Mutating a minibinder against an NYN domain-containing protein

The target is an NYN domain-containing protein from Alphaproteobacteria.

Target sequence: MVNINSQDRIGLFIDGSNLYAAARALAFDIDYKRLLDAFAEKGRLIRAFYYTALIEDQEYSPIRPLVDWLDYNGYTMVTKPAKEFTDSMGRRKIKGNMDIELAVDMIEMAPVLDHVVLFSGDGDFRRLVEAVQRKGLLVSVVSTVRSQPPTK

Starting binder sequence: QDDDDPRFEAGMEVAEEVAEEWIEENGPLEESELESVELFAFVVALSRISPEKFRRIVKKALEMARQ

Structure prediction before any mutation:
Amino acid sequence: MVNINSQDRIGLFIDGSNLYAAARALAFDIDYKRLLDAFAEKGRLIRAFYYTALIEDQEYSPIRPLVDWLDYNGYTMVTKPAKEFTDSMGRRKIKGNMDIELAVDMIEMAPVLDHVVLFSGDGDFRRLVEAVQRKGLLVSVVSTVRSQPPTK
Amino acid sequence: QDDDDPRFEAGMEVAEEVAEEWIEENGPLEESELESVELFAFVVALSRISPEKFRRIVKKALEMARQ
């Protein structure tokens, strides 16, 4: 159960690529305006961060329209160029996750927050969550469904 | 009265129903797993989706949490 006091200073930290992929896999669109408004109604929303790597030399990126919208609609966008490379087995790989950027921002923001809401699709942030909790913050983790095809 | 979003209340009700049904069939969840699924259900409830689709998504999230 999410338990947010009206005086809590809230920070949203959104692992954007994972959440985007999960929403597409489940064939629904997240209403990011209502998401922002809901947390702003529940407490004192300080910042809402959205993290994604973007492949800058691609002719088309399907996440770009969302990124642009978020940038104009109350989110703080944190992006970096993604790099595409071919491994020794000839498979194409993309390098450019945002874990470090998210973690640094969360640690730096911790002194001005009471409640951190982390939107993550995997468990790689366990040490970060523990560190923030030791600072006396409440941490809520929104565990997004992994990007797998629906089974039913 | 309160400023609570009716869709939030409806979503949380559905999530509780789905979780109860799942637990009856599959056994109890850890508190952290249940909290994470409830929070995910809250996020999904803010979106404009059908009740049938909402139940399916929450059930899938519960199945993933057990793994």

All structures and outcomes here are model predictions, and none has been measured in an experiment.

Round 1. Is binding to the target preserved when the starting binder, the first template, takes on Ile49→Val?

Prediction: Preserved and improved. In the loop after the binder's second helix, Ile49 has no consistent contact with the target, whereas Val49 grazes target Phe28. The shorter side chain may fit more easily beside that ring, though so light a touch hardly explains the gain. This variant becomes the template.

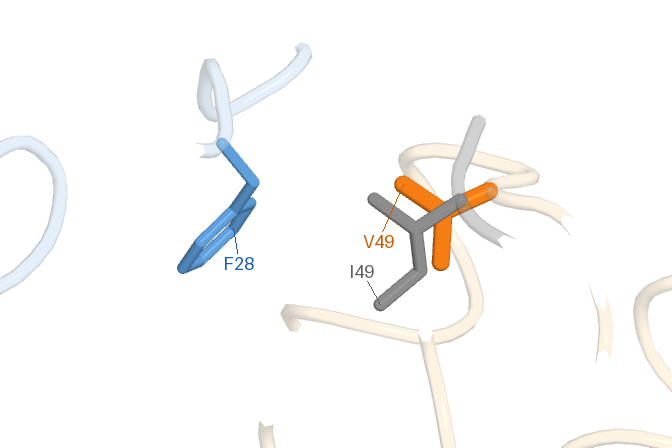
Binder Ile49→Val is shown with target Phe28, with the old side chain gray, the new one orange and the target residue blue. Dashes in these pictures mark polar contacts in a single prediction; some don't hold up in repeat predictions, and the text doesn't count them.

Round 2. Would Gln1→Met + Val43→Ala + Arg48→Ala bind the target weaker than the template, or stronger?

Prediction: Much weaker, most likely. In the template, binder Gln1 hydrogen-bonds to target Glu41, Val43 in the second helix rests against target Ile30, and loop residue Arg48 lies along target Arg34. The mutations remove an amide and shorten two packing side chains, and the variant cannot be placed reliably. No single mutation can be blamed, and the template stays.

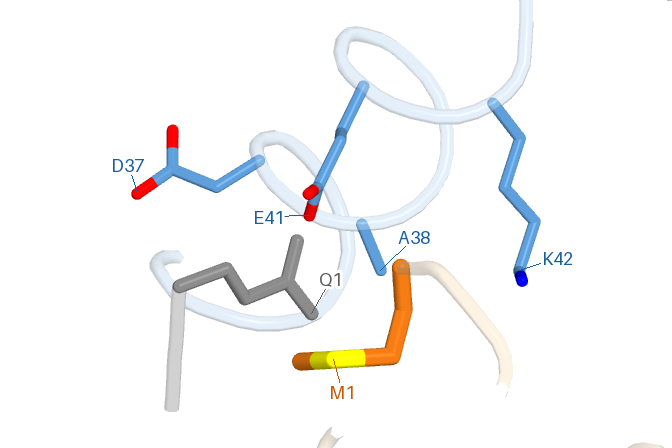
Gln1→Met is overlaid on the template's pose, with target Asp37, Ala38, Glu41 and Lys42.

Round 3. How would binding shift if the binder took on Arg48→Glu?

Prediction: It would likely weaken. Binder Arg48 sits close to the like charge of target Arg34, so an acid might seem a better partner, yet the variant has no dependable bound structure. Arginine's long side chain may supply packing that outweighs the repulsion, or it may support the binder's own loop. Arg48 is kept.

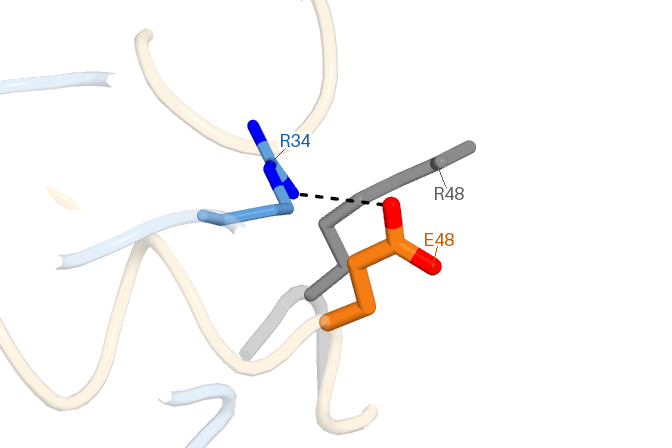
Arg48→Glu is shown with target Arg34.

Round 4. Is binding preserved in the Met64→Gln variant?

Prediction: Preserved and improved. Near the end of the binder's third helix, Met64 only brushes target Leu26 and Val145. Gln64 hydrogen-bonds to the backbone of target Thr144 and Arg146 and fits against target Val145 and Arg146. An amide probably suits this loop because it can pair with exposed backbone groups, which methionine does poorly. Elsewhere, binder Asp5 gains a salt bridge with target Arg34, and binder Lys60 leaves target Leu26. Gln64 joins the template.

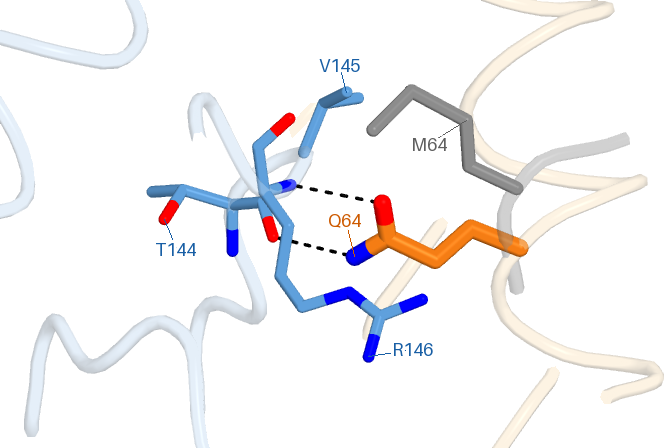
Met64→Gln is shown with target Thr144, Val145 and Arg146, the old binder overlaid on the new pose.

Round 5. Would Leu39→Ile + Phe42→Asn + Lys60→Gln bind weaker than the template, or stronger?

Prediction: Far weaker, most likely. On the binder's second helix, Leu39 meets target Val2, Ser140 and Val142, while Phe42 covers target Met1, Ala38, Phe39 and Lys42. On the third, Lys60 touches target Val145. The variant's placement is uncertain. Trading a broad ring for a small amide plausibly costs hydrophobic packing, and isoleucine branches differently from leucine, but these effects cannot be separated. The template is unchanged.

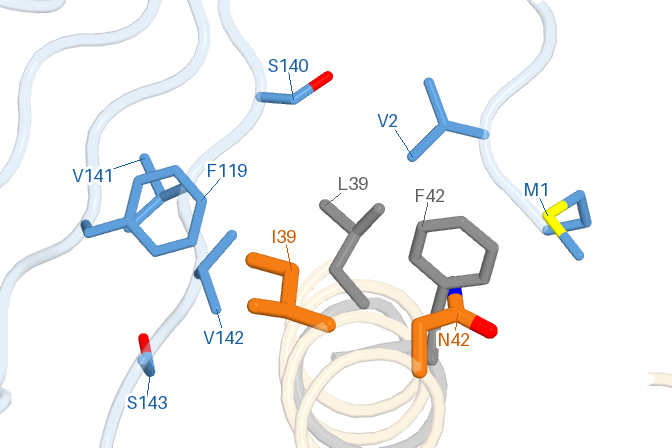
Leu39→Ile + Phe42→Asn is overlaid on the template's pose, with target Met1, Val2, Phe119 and Ser140 through Ser143.

Round 6. How would binding shift with Glu31→Pro?

Prediction: It would probably not shift. Neither residue makes lasting contact with the target. Position 31 lies at the start of the binder's second helix, where proline's missing backbone hydrogen usually matters little. Binder Lys53 gains packing against target Ala27, and binder Lys60 trades target Val145 for Leu26, with no evident net effect. The template keeps Glu31.

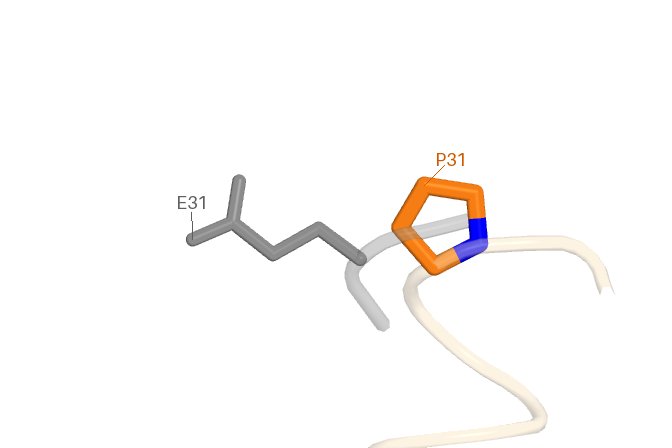
Glu31→Pro is shown with no target residue near enough to draw.

Round 7. Is binding preserved in the Gln1→Asn + Leu39→Trp + Ile57→Lys variant?

Prediction: No, it is greatly reduced. In the template, binder Gln1 has a backbone hydrogen bond to target Glu41, Leu39 fits against target Val2, Ser140 and Val142, and Ile57 on the third helix meets target Leu26 and Phe28. No convincing complex emerges for the variant. Tryptophan may crowd the target's strand, and lysine would bring charge to a hydrophobic patch, so either could contribute. None of these mutations is kept.

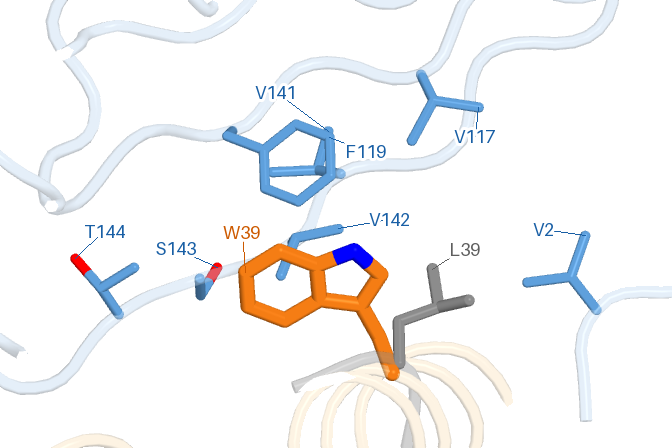
Leu39→Trp is overlaid on the template's pose, with target Val2, Val117, Phe119 and Val141 through Thr144.

Round 8. Would Val43→Pro bind weaker than the template, or stronger?

Prediction: Much weaker, most likely. Binder Val43 lightly touches a hydrophobic cluster formed by target Ile30, Leu35, Phe119 and Val142, and the proline variant cannot be positioned with confidence. Unlike position 31, this site is well inside the second helix, so proline could distort the backbone as well as alter the side-chain fit. Val43 stays.

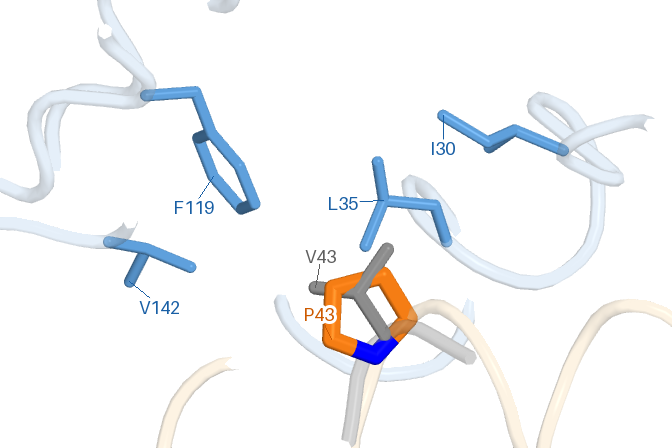
Val43→Pro is shown with target Ile30, Leu35, Phe119 and Val142.

Round 9. How would binding shift if the binder took on Val43→Ala?

Prediction: It would likely weaken sharply. Alanine favors helices, yet it too leaves the bound arrangement unresolved, so helix disruption is unlikely to be the whole story at this position. Valine's methyl groups probably fill space among target Ile30, Leu35, Phe119 and Val142, however light the contacts look. This mutation may also account for the loss in round 2. The template again keeps Val43.

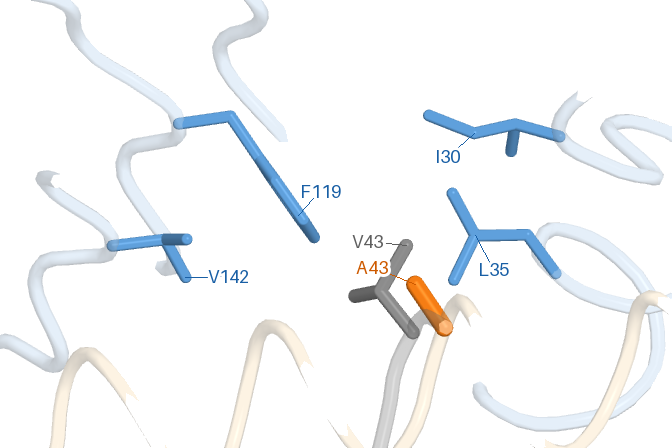
Val43→Ala is shown with target Ile30, Leu35, Phe119 and Val142.

Round 10. Is binding preserved in the Glu24→Ala + Phe54→Val + Ala61→Leu variant?

Prediction: Preserved and greatly improved. Binder positions 24, in the first helix, and 54, in the third, have no persistent target contact before or after. Further along the third helix, Ala61 only skims target Val145, whereas Leu61 packs against target Thr144. New packing also appears between binder Phe40 and target Phe28, and from binder Val43 and Ser47 to target Ile30. Leucine may fill a gap, while the other mutations could change how the helices settle, so the credit belongs to the set. All three enter the template.

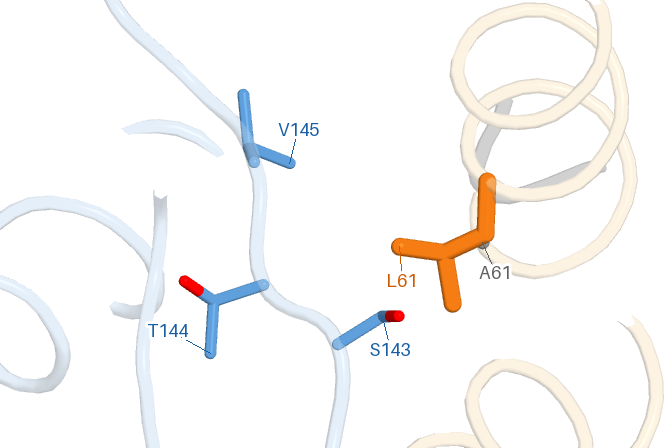
Ala61→Leu is shown with target Ser143, Thr144 and Val145.

Round 11. Would Leu39→Val + Leu46→Ala + Ile57→Gln bind weaker than the template, or stronger?

Prediction: Far weaker, most likely. Binder Leu39 lies on target Ser140 and Val142, Leu46 in the same helix on target Arg34, Leu35 and Ala38, and Ile57 on target Leu26 and Phe28. The variant has no trustworthy placement. Shrinking two hydrophobic side chains and making another polar probably erodes packing across the site, though each mutation's share is unknown. The template stands.

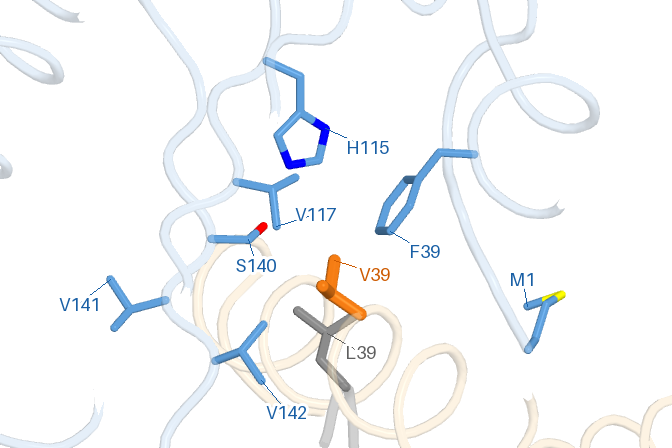
Leu39→Val is shown with target Met1, Phe39, His115, Val117 and Ser140 through Val142.

Round 12. How would binding shift with Phe40→Met?

Prediction: It would probably stay about the same. From the binder's second helix, Phe40 reaches target Leu26, Phe28, Val142 and Thr144. Met40 retains target Phe28 and Val142, gives up the others and adds target Ser143, which binder Ser36 now also packs against. A long, flexible hydrophobic side chain apparently can stand in for the ring. With no clear gain, Phe40 remains.

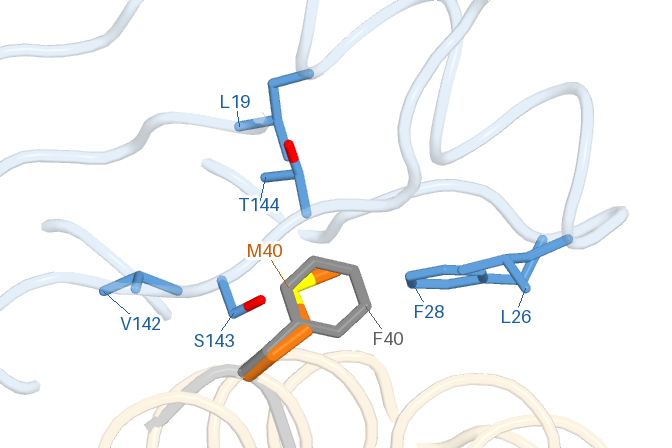
Phe40→Met is shown with target Leu19, Leu26, Phe28 and Val142 through Thr144.

Round 13. Is binding preserved in the Leu39→Lys + Phe40→Ile + Gln64→Ala variant?

Prediction: No, it falls steeply. Binder Leu39 and Phe40 both pack against target Val142, and binder Gln64 bonds to the backbone of target Thr144 and Arg146. The variant yields no reliable complex. Lysine adds charge, isoleucine has less reach than phenylalanine, and alanine lacks the amide, any of which could contribute. The template is retained.

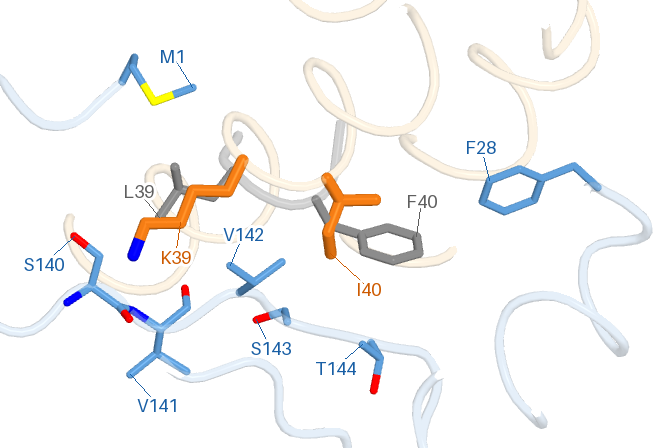
Leu39→Lys + Phe40→Ile is overlaid on the template's pose, with target Met1, Phe28 and Ser140 through Thr144.

Round 14. Would Ser47→Asp bind weaker than the template, or stronger?

Prediction: Weaker, most likely. At the end of the binder's second helix, Ser47 nestles against target Phe28 and Ile30 and hydrogen-bonds to the backbone of target Asp31. Asp47 still touches target Phe28, but shifts its other packing and its hydrogen bond to target Asp29. Binder Val49 loses target Phe28, and binder Gln64 loses its bond to target Thr144. A larger, negative side chain probably fits poorly against this already acidic loop. Ser47 stays.

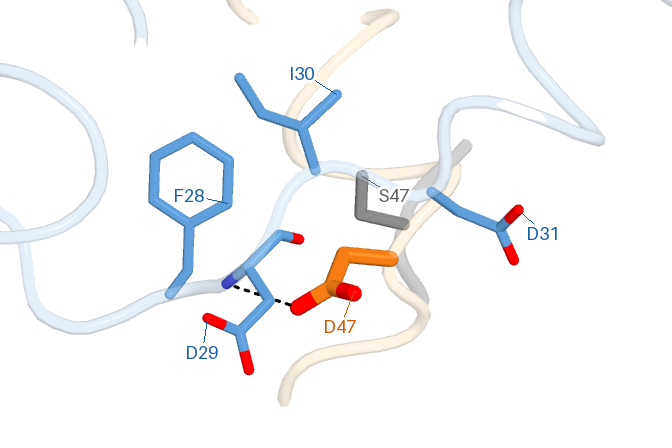
Ser47→Asp is shown with target Phe28, Asp29, Ile30 and Asp31.

Round 15. How would binding shift if the binder took on Val37→Thr?

Prediction: It would probably not shift. Although position 37 is on the binder's second helix, neither side chain engages the target consistently. Threonine resembles valine in shape, and its hydroxyl seems to be tolerated here. The template keeps Val37.

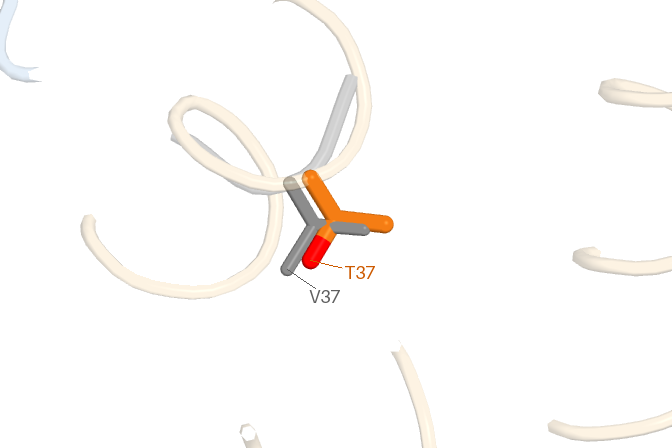
Val37→Thr is shown with no target residue close enough to include.

Round 16. Is binding preserved in the Lys60→Gln variant?

Prediction: Yes, essentially preserved. Binder Lys60 leans on target Val145, while Gln60 leans on target Leu26. Binder Phe40 gains contact with target Leu19, and binder Gln64 loses its bond to target Thr144, so that bond alone seems dispensable. The result points to Leu39→Ile, Phe42→Asn or both as the cause of the loss in round 5, although the template has since changed. Lys60 is kept.

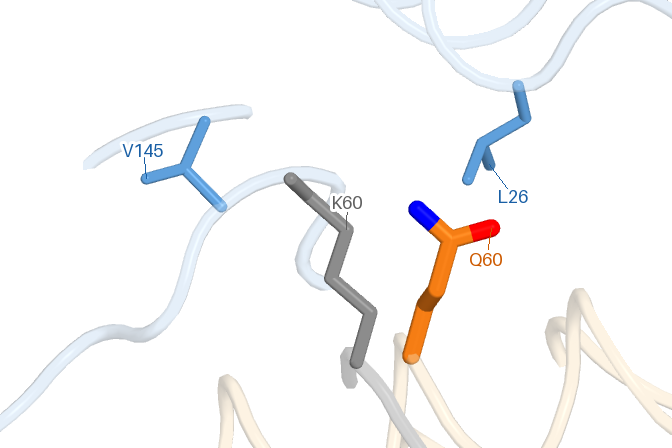
Lys60→Gln is shown with target Leu26 and Val145.

Round 17. Would Phe40→Pro bind weaker than the template, or stronger?

Prediction: Much weaker, most likely. Binder Phe40 spans from target Leu26 and Phe28 to target Val142 and Thr144, and the variant has no well-defined position on the target. Proline lacks the reach of phenylalanine or methionine and probably also kinks the second helix. The template is unchanged.

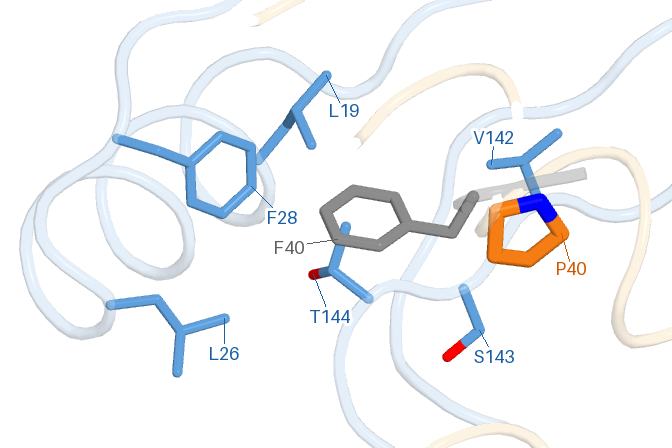
Phe40→Pro is shown with target Leu19, Leu26, Phe28 and Val142 through Thr144.

The best design overall is the template from round 10, which carries Glu24→Ala + Ile49→Val + Phe54→Val + Ala61→Leu + Met64→Gln. It is predicted to bind far better than the starting binder, and its interface is modelled with confidence.

Final binder sequence: QDDDDPRFEAGMEVAEEVAEEWIAENGPLEESELESVELFAFVVALSRVSPEKVRRIVKKLLEQARQ

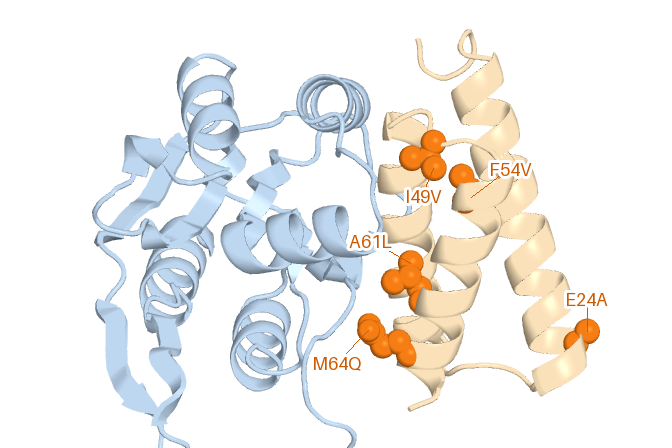
The whole final complex is shown with the target pale blue, the binder pale orange and the side chains that differ from the start as orange spheres.

The predictions favor a binder whose second helix presents an intact hydrophobic face. Binder Leu39 and Phe40 cover the target strand around Val142, Val43 meets target Ile30, and Phe42 and Leu46 lie along the target helix around Ala38. Binder Val44, Val49 and Ile57 gather around target Phe28. Single mutations favor valine at 43 and 49 and a large hydrophobic side chain, phenylalanine or methionine, at 40. The case for binder Leu39, Phe42, Leu46 and Ile57 is less direct, since they change only in combinations, and Val44 is untested.

Around that face, the predictions favor neutral polar side chains that bond to target backbone: a small serine at binder position 47 for the loop around target Asp31, and glutamine at 64 for the loop around target Arg146. They also favor binder Arg48 beside target Arg34, and binder Leu61 in company with Ala24 and Val54. Binder positions 31, 37 and 60 tolerate the substitutions tried. The changes to avoid are proline at 40 or 43, alanine at 43, acids at 47 or 48, and combinations that reshape the hydrophobic face or make it polar.